The starting design is a nanobody modelled against a bacterial cupin domain-containing protein, which it meets with all three CDR loops.

Target: MKAAGVSLVTQTLTLESVPFPIPGATPDGVMATLVNVDGDRGIVTTIIHIAPGARIPAHYHDDGAEAHYVIEGDFINGGQTLGPGAFVTHPKGVVHGPHESKTGCKILTLQTAYVDPANPDFHIAE

Starting design: QVQLVESGGGLVQAGGSLRLSCAASGSIDNIFVMGWYRQAPGKERELVAAITIFGGTSYADSVKGRFTISRDNAKNTVYLQMNSLKPEDTAVYYCNFNSVDFGPTGSRSYSYWGKGTPVTVSS

This is the structural model for those sequences.
């Protein structure tokens, strides 16, 4: 439940991560923690954990933009290795990824234009 | 206390189909992953299928191509369509919802489990 008219405070280190399937990704390779949902504006914020050796395929979004901030580990984005503090943004329609990690990584992910789960906005481009 | 209630299990012959449903007895906010697990006698519980807030899905290798997970957009209800059933699919099937309750002083993760629905696939 999101309280109307007040700021929300979340200690993400105490939230549970759960298996989080992404189409075409390595089975059991991705976990997520939900950090925020603003359904009216279509904004969803997660912390994504990519297991060592796991891969999310290259993809694009029709409507949404996506941003990543590397919290820890090695985030390999389109073959480029990024460490903690790196920030990556992807406008709508731009192919990005594949996303990988050798040692495992933890990335903050912001998505805009959250869509109906019956009509996912995730299009594999491989 | 909110509870998850499974339905649709039972006895079916090999090659047959079943459709499992799972719904919450009350309101649950911010469900970001729904899933189906199963546990056969003497085995550990295993993930069968999961679906996310974004509509992404995954399946265990043993059921891929035969089972389909889906959810009702208007309700907190998840389904598992099980086709081409095999004797090795015999198990108790459990649904699982994972949610976060956001608050002004902090947030908390919740994991809800159903009591399970038995599925028996005969030769």
């Amino acid at each position: 439940m999101k309280a109307a008219g007040v700021s929300l405070v979340t200690q993400t280190l105490t939230l549970e991560s759960v298996p989080f399937p992404i189409p075409g990704a390595t089975p059991d390779g991705v976990m997520a923690t939900l950090v925020n949902v603003d359904g009216d504006r279509g904004i969803v914020t997660t912390i994504i954990h990519i297991a060592p050796g796991a891969r999310i395929p290259a993809h694009y979004h029709d409507d949404g933009a996506e941003a990543h901030y590397v919290i820890e580990g090695d985030f390999i984005n389109g073959g480029q290795t990024l460490g903690p503090g790196a920030f990556v943004t992807h406008p709508k329609g731009v192919v990005h990824g594949p996303h990988e990690s050798k040692t495992g990584c933890k990335i903050l992910t912001l998505q805009t234009a959250y869509v109906d789960p019956a009509n996912p906005d995730f299009h594999i481009a491989e | 206390q909110v509870q998850l209630v499974e339905s649709g299990g039972g006895l079916v012959q090999a090659g047959g189909s079943l459709r499992l449903s799972c719904a919450a007895s009350g309101s649950i906010d911010n469900i970001f992953v729904m899933g189906w697990y199963r546990q056969a006698p003497g085995k550990e519980r295993e993930l069968v299928a999961a679906i996310t807030i974004f509509g992404g899905t995954s399946y265990a290798d043993s059921v891929k191509g035969r089972f389909t997970i889906s959810r009702d957009n208007a309700k907190n209800t998840v389904y598992l369509q099980m086709n081409s059933l095999k004797p090795e699919d015999t198990a108790v099937y459990y649904c699982n919802f994972n949610s976060v309750d956001f608050g002004p002083t902090g947030s908390r993760s919740y994991s809800y489990w159903g009591k399970g629905t038995p599925v028996t696939v005969s030769s």

Binder CDR1 and CDR2 cover the target's V18–P21 loop and nearby strand residues, while CDR3 reaches across target L34 to the L8–E16 stretch. Numbering is sequential along each chain, with no antibody scheme applied. All structures and effects on binding are computational predictions rather than measurements.

Trial 1 combines V33W and F102Y. Binder V33 rests on target V18 and F20, and binder F102 on target L8, L34, V35 and N36. With both substitutions, the binder is predicted to grip far more loosely than the starting design. No reliable pose emerges; crowding by the larger side chains is plausible, but neither can be singled out.

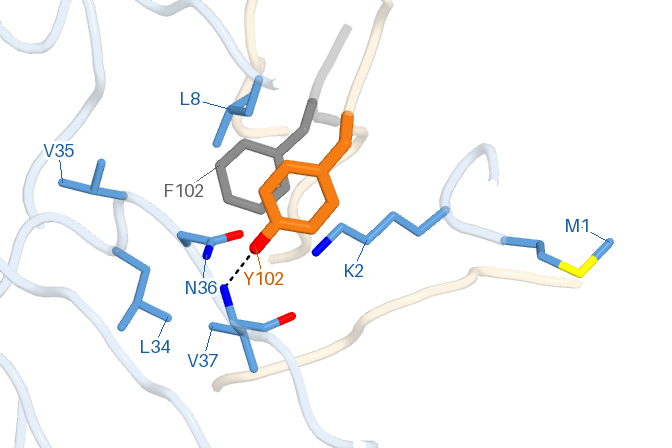
F102Y near target L8 and L34–V37, with the old side chain gray, the new one orange and target residues blue. In every panel, a dashed line is a polar contact in that particular model; the description keeps to bonds found in a majority of the models.

Trial 2 makes R108K in CDR3, where the arginine only grazes target L15. The variant is predicted to bind better and becomes the current lead. Lysine keeps the positive charge and the same faint contact, so the contacts leave the gain unexplained.

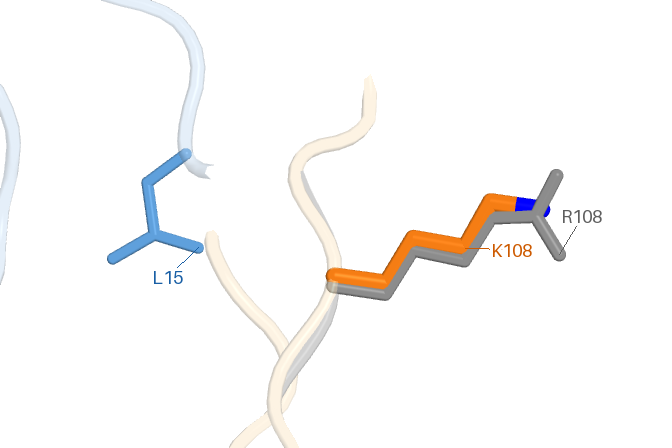
R108K beside target L15.

Trial 3 pairs T57G with G103S. Binder T57 brushes target P21, and binder G103 brushes target L8 and V9. Predicted affinity increases, and both substitutions are carried forward. Both positions remain peripheral, but binder I53 gains target V44 and binder S58 hydrogen-bonds to the target P21 backbone, while some other packing is lost. The benefit may be indirect and cannot be assigned to either substitution.

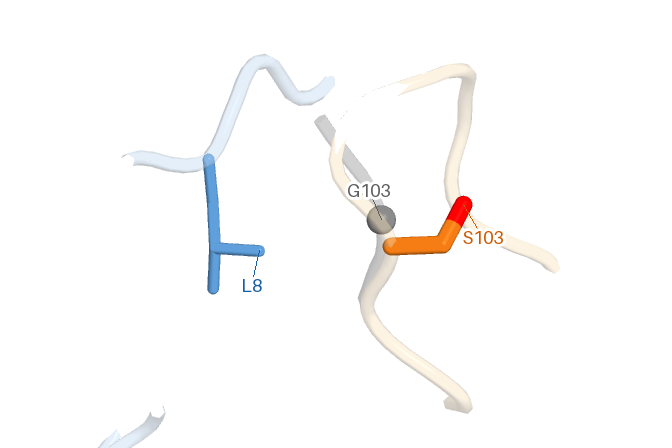
G103S beside target L8.

Trial 4 tests I53L in CDR2, where isoleucine lies against target M1, F20, V44 and Y114. The prediction is a large regression from the current lead. Leucine keeps all but target F20 and makes a backbone hydrogen bond to target Y114, while binder S58 loses its hydrogen bond. Such a large penalty for so mild a change may reflect how this version of the loop accommodates it.

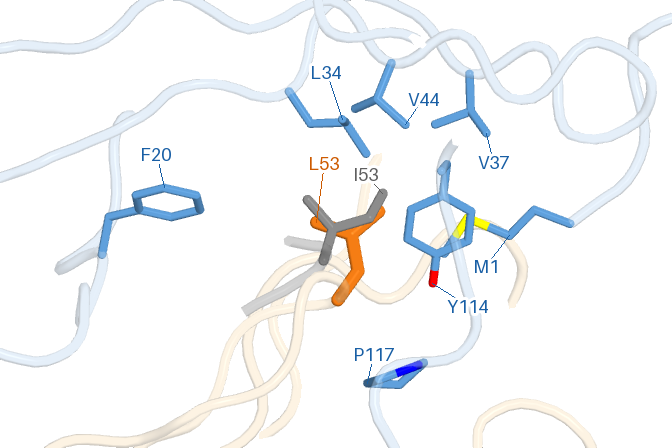
I53L among target M1, F20, V44 and Y114.

Trial 5 introduces G56N and G106E. Binder G56 lies loosely near target P23, P117 and P120, and binder G106 near target V9. Once these are made, the binder is expected to hold the target more loosely. Asparagine meets target P23, glutamate finds no stable partner, and the binder S58 hydrogen bond disappears. Either glycine may permit a useful loop shape.

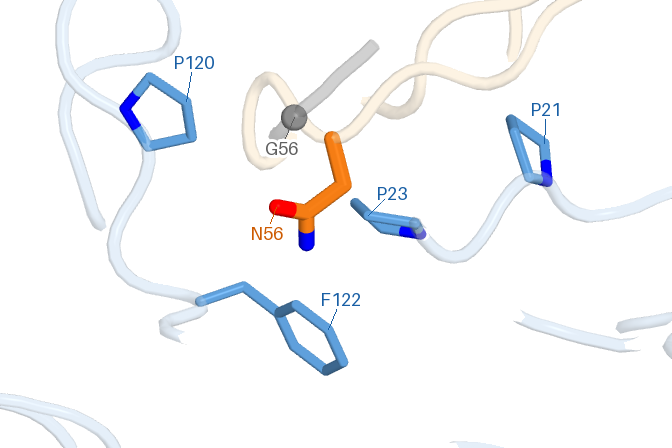
G56N near target P21, P23 and P120.

Trial 6 makes N98H in CDR3, where asparagine touches target V18. The modelled interface binds far worse. Histidine keeps that contact, but binder V100 loses target L15 and the CDR2 contacts rearrange, suggesting that the larger ring disturbs its surroundings.

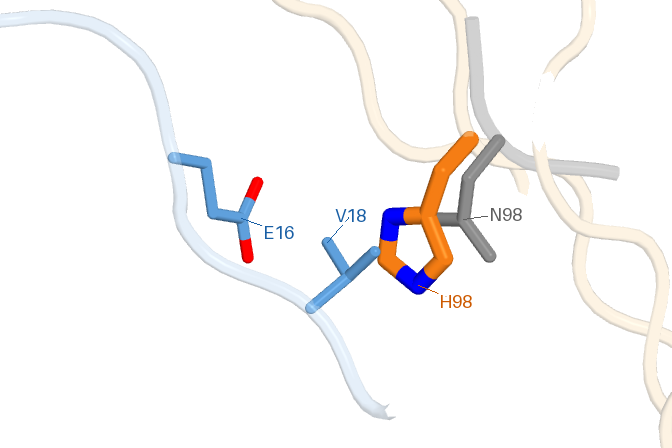
N98H near target E16 and V18.

Trial 7 tests I53R, replacing the isoleucine that contacts target M1, F20, V44 and Y114. Predicted affinity falls far below that of the current lead. The model cannot place the binder reliably, probably because a long, charged side chain suits this hydrophobic patch poorly.

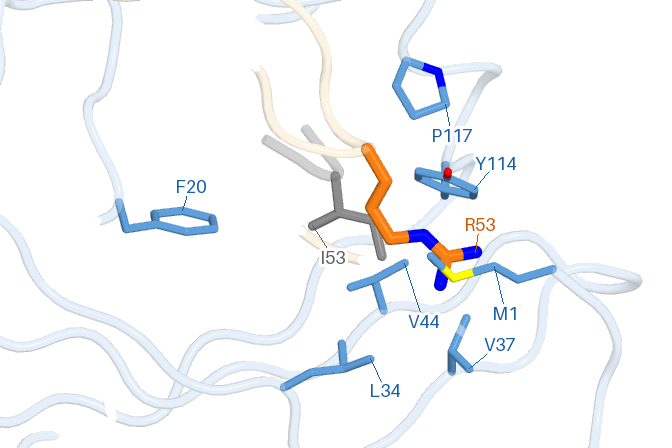
I53R, laid onto the earlier design's pose, near target M1, F20, V44 and Y114.

Trial 8 combines I53S, at the same patch, with S103G, reverting a serine that skims target L8 and V9. The computed result is a large regression. Serine 53 makes only faint contacts, including with target F20, V44 and Y114, and glycine 103 stays peripheral. Lost hydrophobic bulk is the likelier cause, although the reversion may contribute.

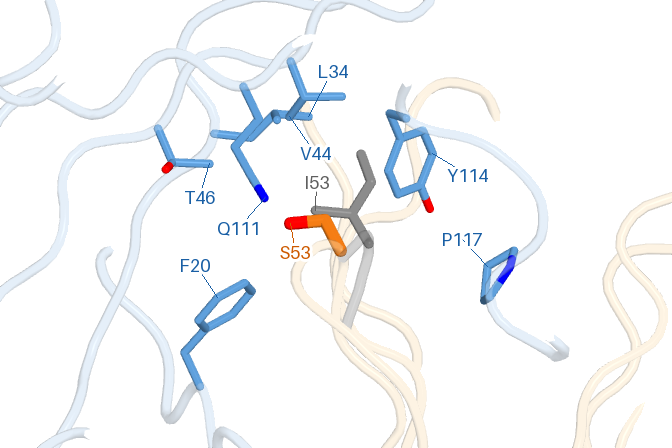
I53S near target F20, V44 and Y114.

Trial 9 makes F102Y alone, altering the ring that sits against target L8, L34, V35 and N36. The binder is predicted to grip far more loosely. Tyrosine hydrogen-bonds to the backbone of target L34 and V35 and reaches target T10, but loses target N36, and binder V100 loses target L34. The new bonds apparently do not repay the cost of burying a hydroxyl and disturbing the packing.

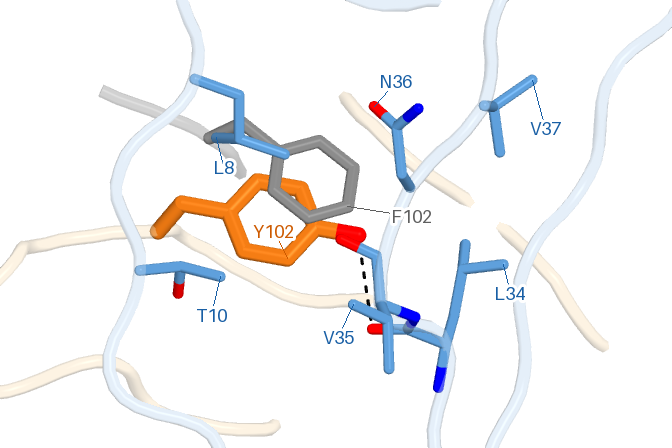
F102Y among target L8, T10 and L34–V37.

Trial 10 tests S58D, where serine touches target P21 and hydrogen-bonds to its backbone. The variant is expected to bind worse. Aspartate keeps the contact without the bond, and its negative charge may be unwelcome beside a proline ring and a backbone carbonyl.

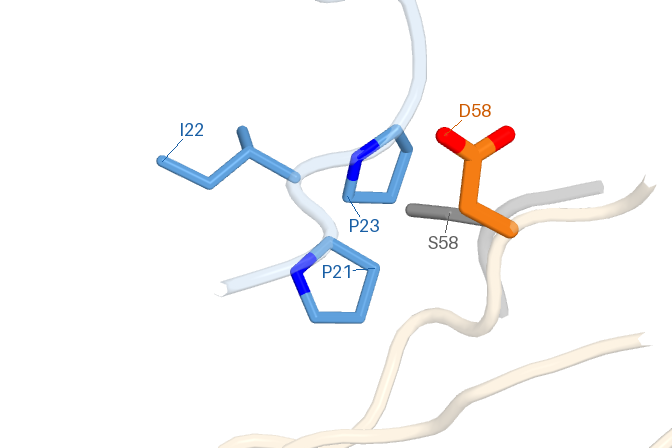
S58D beside target P21, I22 and P23.

Trial 11 makes T52N in CDR2, where threonine rests on target F20. Predicted affinity rises, making this the current lead. Asparagine keeps target F20, adds target P21 and hydrogen-bonds to its backbone, a role binder S58 gives up. Binder V33 and F54 also gain contacts, so the amide probably seats this region more closely.

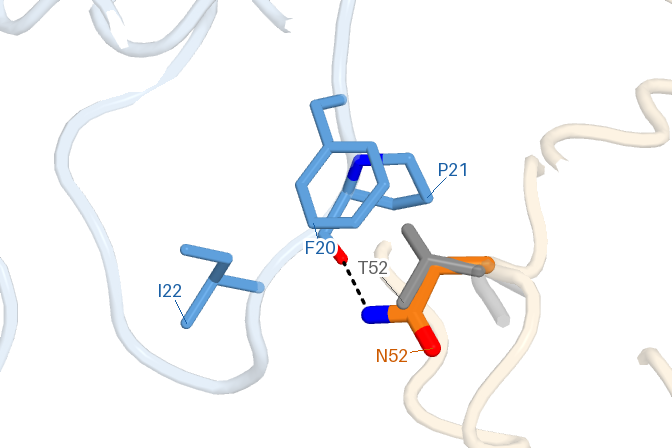
T52N against target F20, P21 and I22.

Trial 12 pairs F32I with F102L. Binder F32 covers target V18, F20, T33 and L34, and binder F102 covers target L8 and L34–N36. The prediction is essentially no change, and the current lead stays. Isoleucine retains target V18 and L34, leucine retains all but target L34, and binder N30 picks up target L34. Smaller hydrophobic residues seem adequate here, at least together.

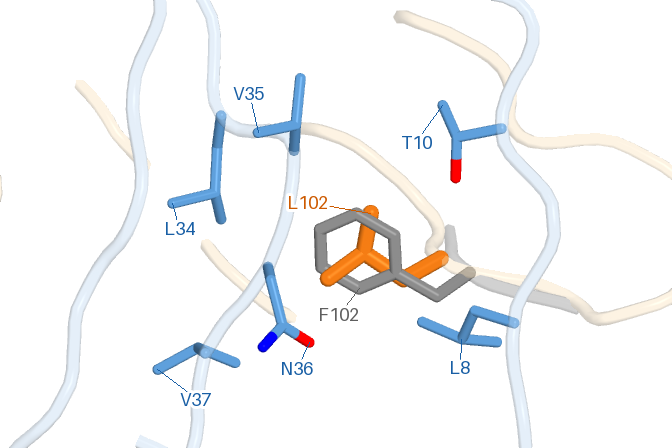
F102L among target L8 and L34–V37.

Trial 13 combines I53L with the reversion G57T. Binder I53 now touches target M1, L34, V44 and Y114, with a backbone hydrogen bond to the last, and binder G57 skims target P21–P23. The binder is predicted to grip more tightly, and both substitutions are kept. Leucine contacts target M1, F20 and V44 and preserves the bond, while threonine stays peripheral. Unlike in trial 4, leucine reaches target F20 and has binder N52 and T57 nearby, so its value appears to depend on the surrounding loop.

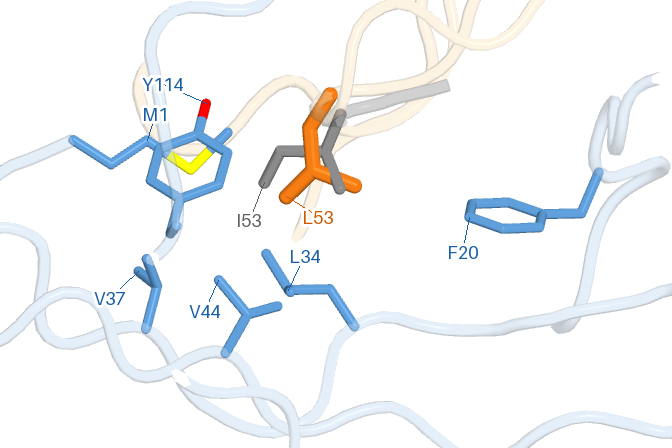
I53L among target M1, F20, V44 and Y114.

Trial 14 introduces T57M and S58F. Binder T57 grazes target P21–P23, and binder S58 touches target P21. The modelled interface binds worse. Phenylalanine keeps target P21 and adds target P27, while methionine makes only glancing contacts. The contacts do not explain the loss, but added bulk at this edge seems unhelpful.

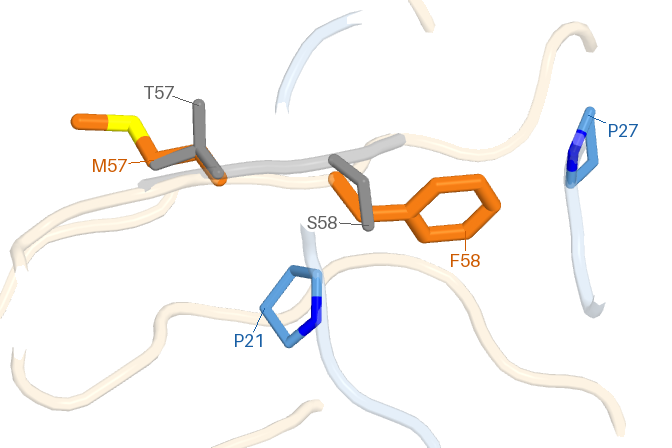
S58F and T57M near target P21 and P27.

Trial 15 combines F32M and N52Y. Binder F32 spans target V18, F20, T33 and L34, while binder N52 holds target F20 and P21. Predicted affinity drops sharply. The pose shifts: methionine keeps only target V18 and L34, tyrosine moves to target V18 and P19, and binder V33 and A50 lose target P21. Tyrosine may be too large for the asparagine's place, though its effect is not isolated.

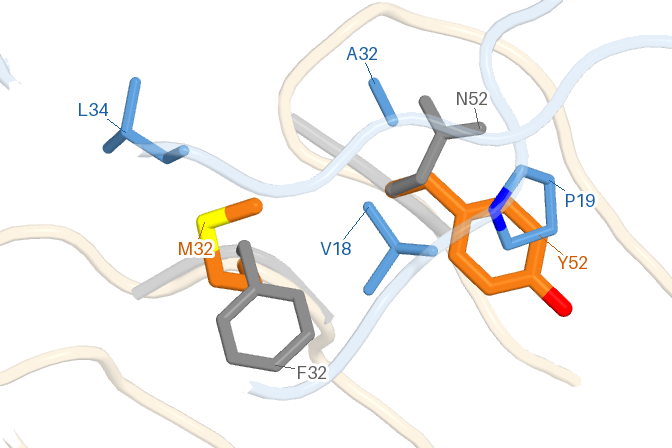
F32M and N52Y, with the old binder laid onto the new pose, near target V18, P19, A32 and L34.

Trial 16 makes F32G, removing the ring that covers target V18, F20, T33 and L34. The computed outcome is a large regression. Glycine scarcely reaches target F20 and L34, probably leaving a hydrophobic gap that isoleucine could still partly fill.

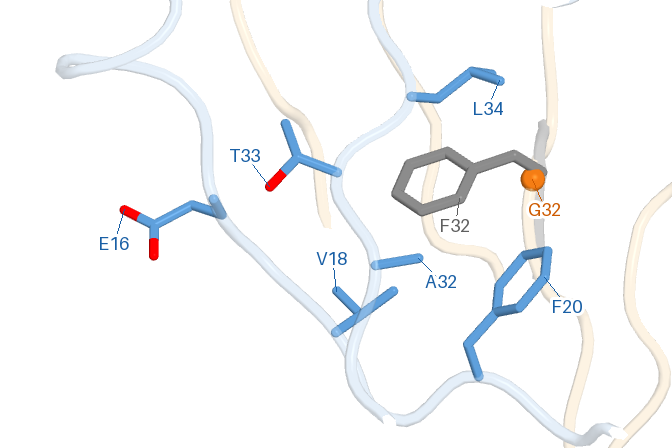
F32G near target V18, F20, T33 and L34.

Trial 17 tests S58A, where serine touches target P21. The binder is expected to grip about as tightly as the current lead, which is retained. Alanine keeps the contact, and the hydroxyl appears dispensable now that binder N52 supplies the hydrogen bond.

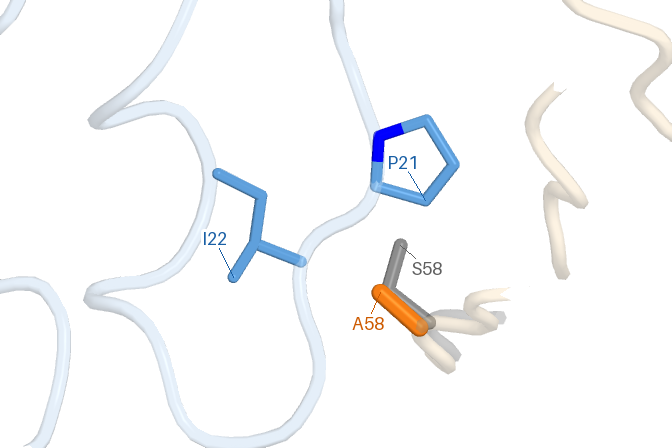
S58A beside target P21 and I22.

Trial 18 makes F54D in CDR2, where phenylalanine lies against target F20, V44, Q111 and Y114. The variant is predicted to bind far worse. Aspartate loses target F20 and V44 and only brushes target Q111, Y114 and nearby loop residues, consistent with a small charged group failing to replace a hydrophobic ring.

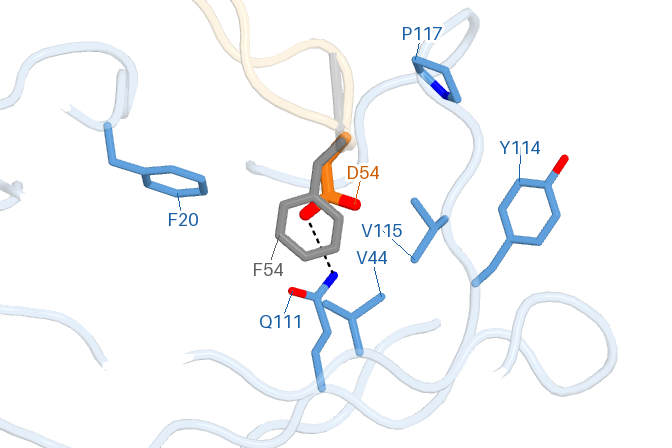
F54D near target F20, V44, Q111 and Y114.

The best design overall comes from trial 13 and carries T52N, I53L, G103S and R108K, with position 57 back to threonine. It has a confidently modelled interface and is predicted to bind far better than the starting design.

Final design: QVQLVESGGGLVQAGGSLRLSCAASGSIDNIFVMGWYRQAPGKERELVAAINLFGGTSYADSVKGRFTISRDNAKNTVYLQMNSLKPEDTAVYYCNFNSVDFSPTGSKSYSYWGKGTPVTVSS

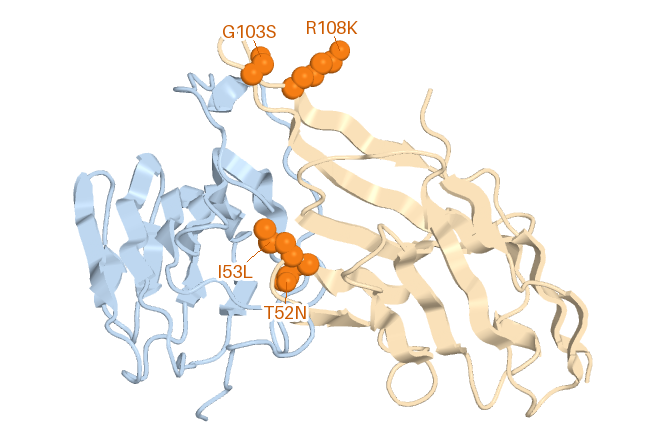
The final complex, with the target pale blue, the binder pale orange and side chains that differ from the start as orange spheres.

Against this target, the predictions favor hydrophobic coverage by binder positions 32, 53, 54 and 102. Position 32 needs nonpolar bulk over target V18 and L34. Position 53 suits leucine or isoleucine near target F20 and V44, depending on its neighbors, and position 54 suits phenylalanine between target F20 and Y114. Position 102 takes phenylalanine against target L8 and L34–N36, or leucine when tested alongside F32I.

Among polar contacts, the predictions favor binder N52 bonding to the target P21 backbone. The best design also retains hydrogen bonds from binder N73, S107 and S109 to target D116, T10 and the E16 backbone, respectively, though these positions are not varied. Binder position 58 is best kept small and neutral, and lysine is preferred to arginine at 108. The predictions disfavor charge at binder positions 53, 54 and 58, glycine at 32, histidine at 98 and tyrosine at 102. Less certainly, because they come only in pairs, they also disfavor large aromatics at 33, 52 and 58 and replacement of the glycines at 56 and 106.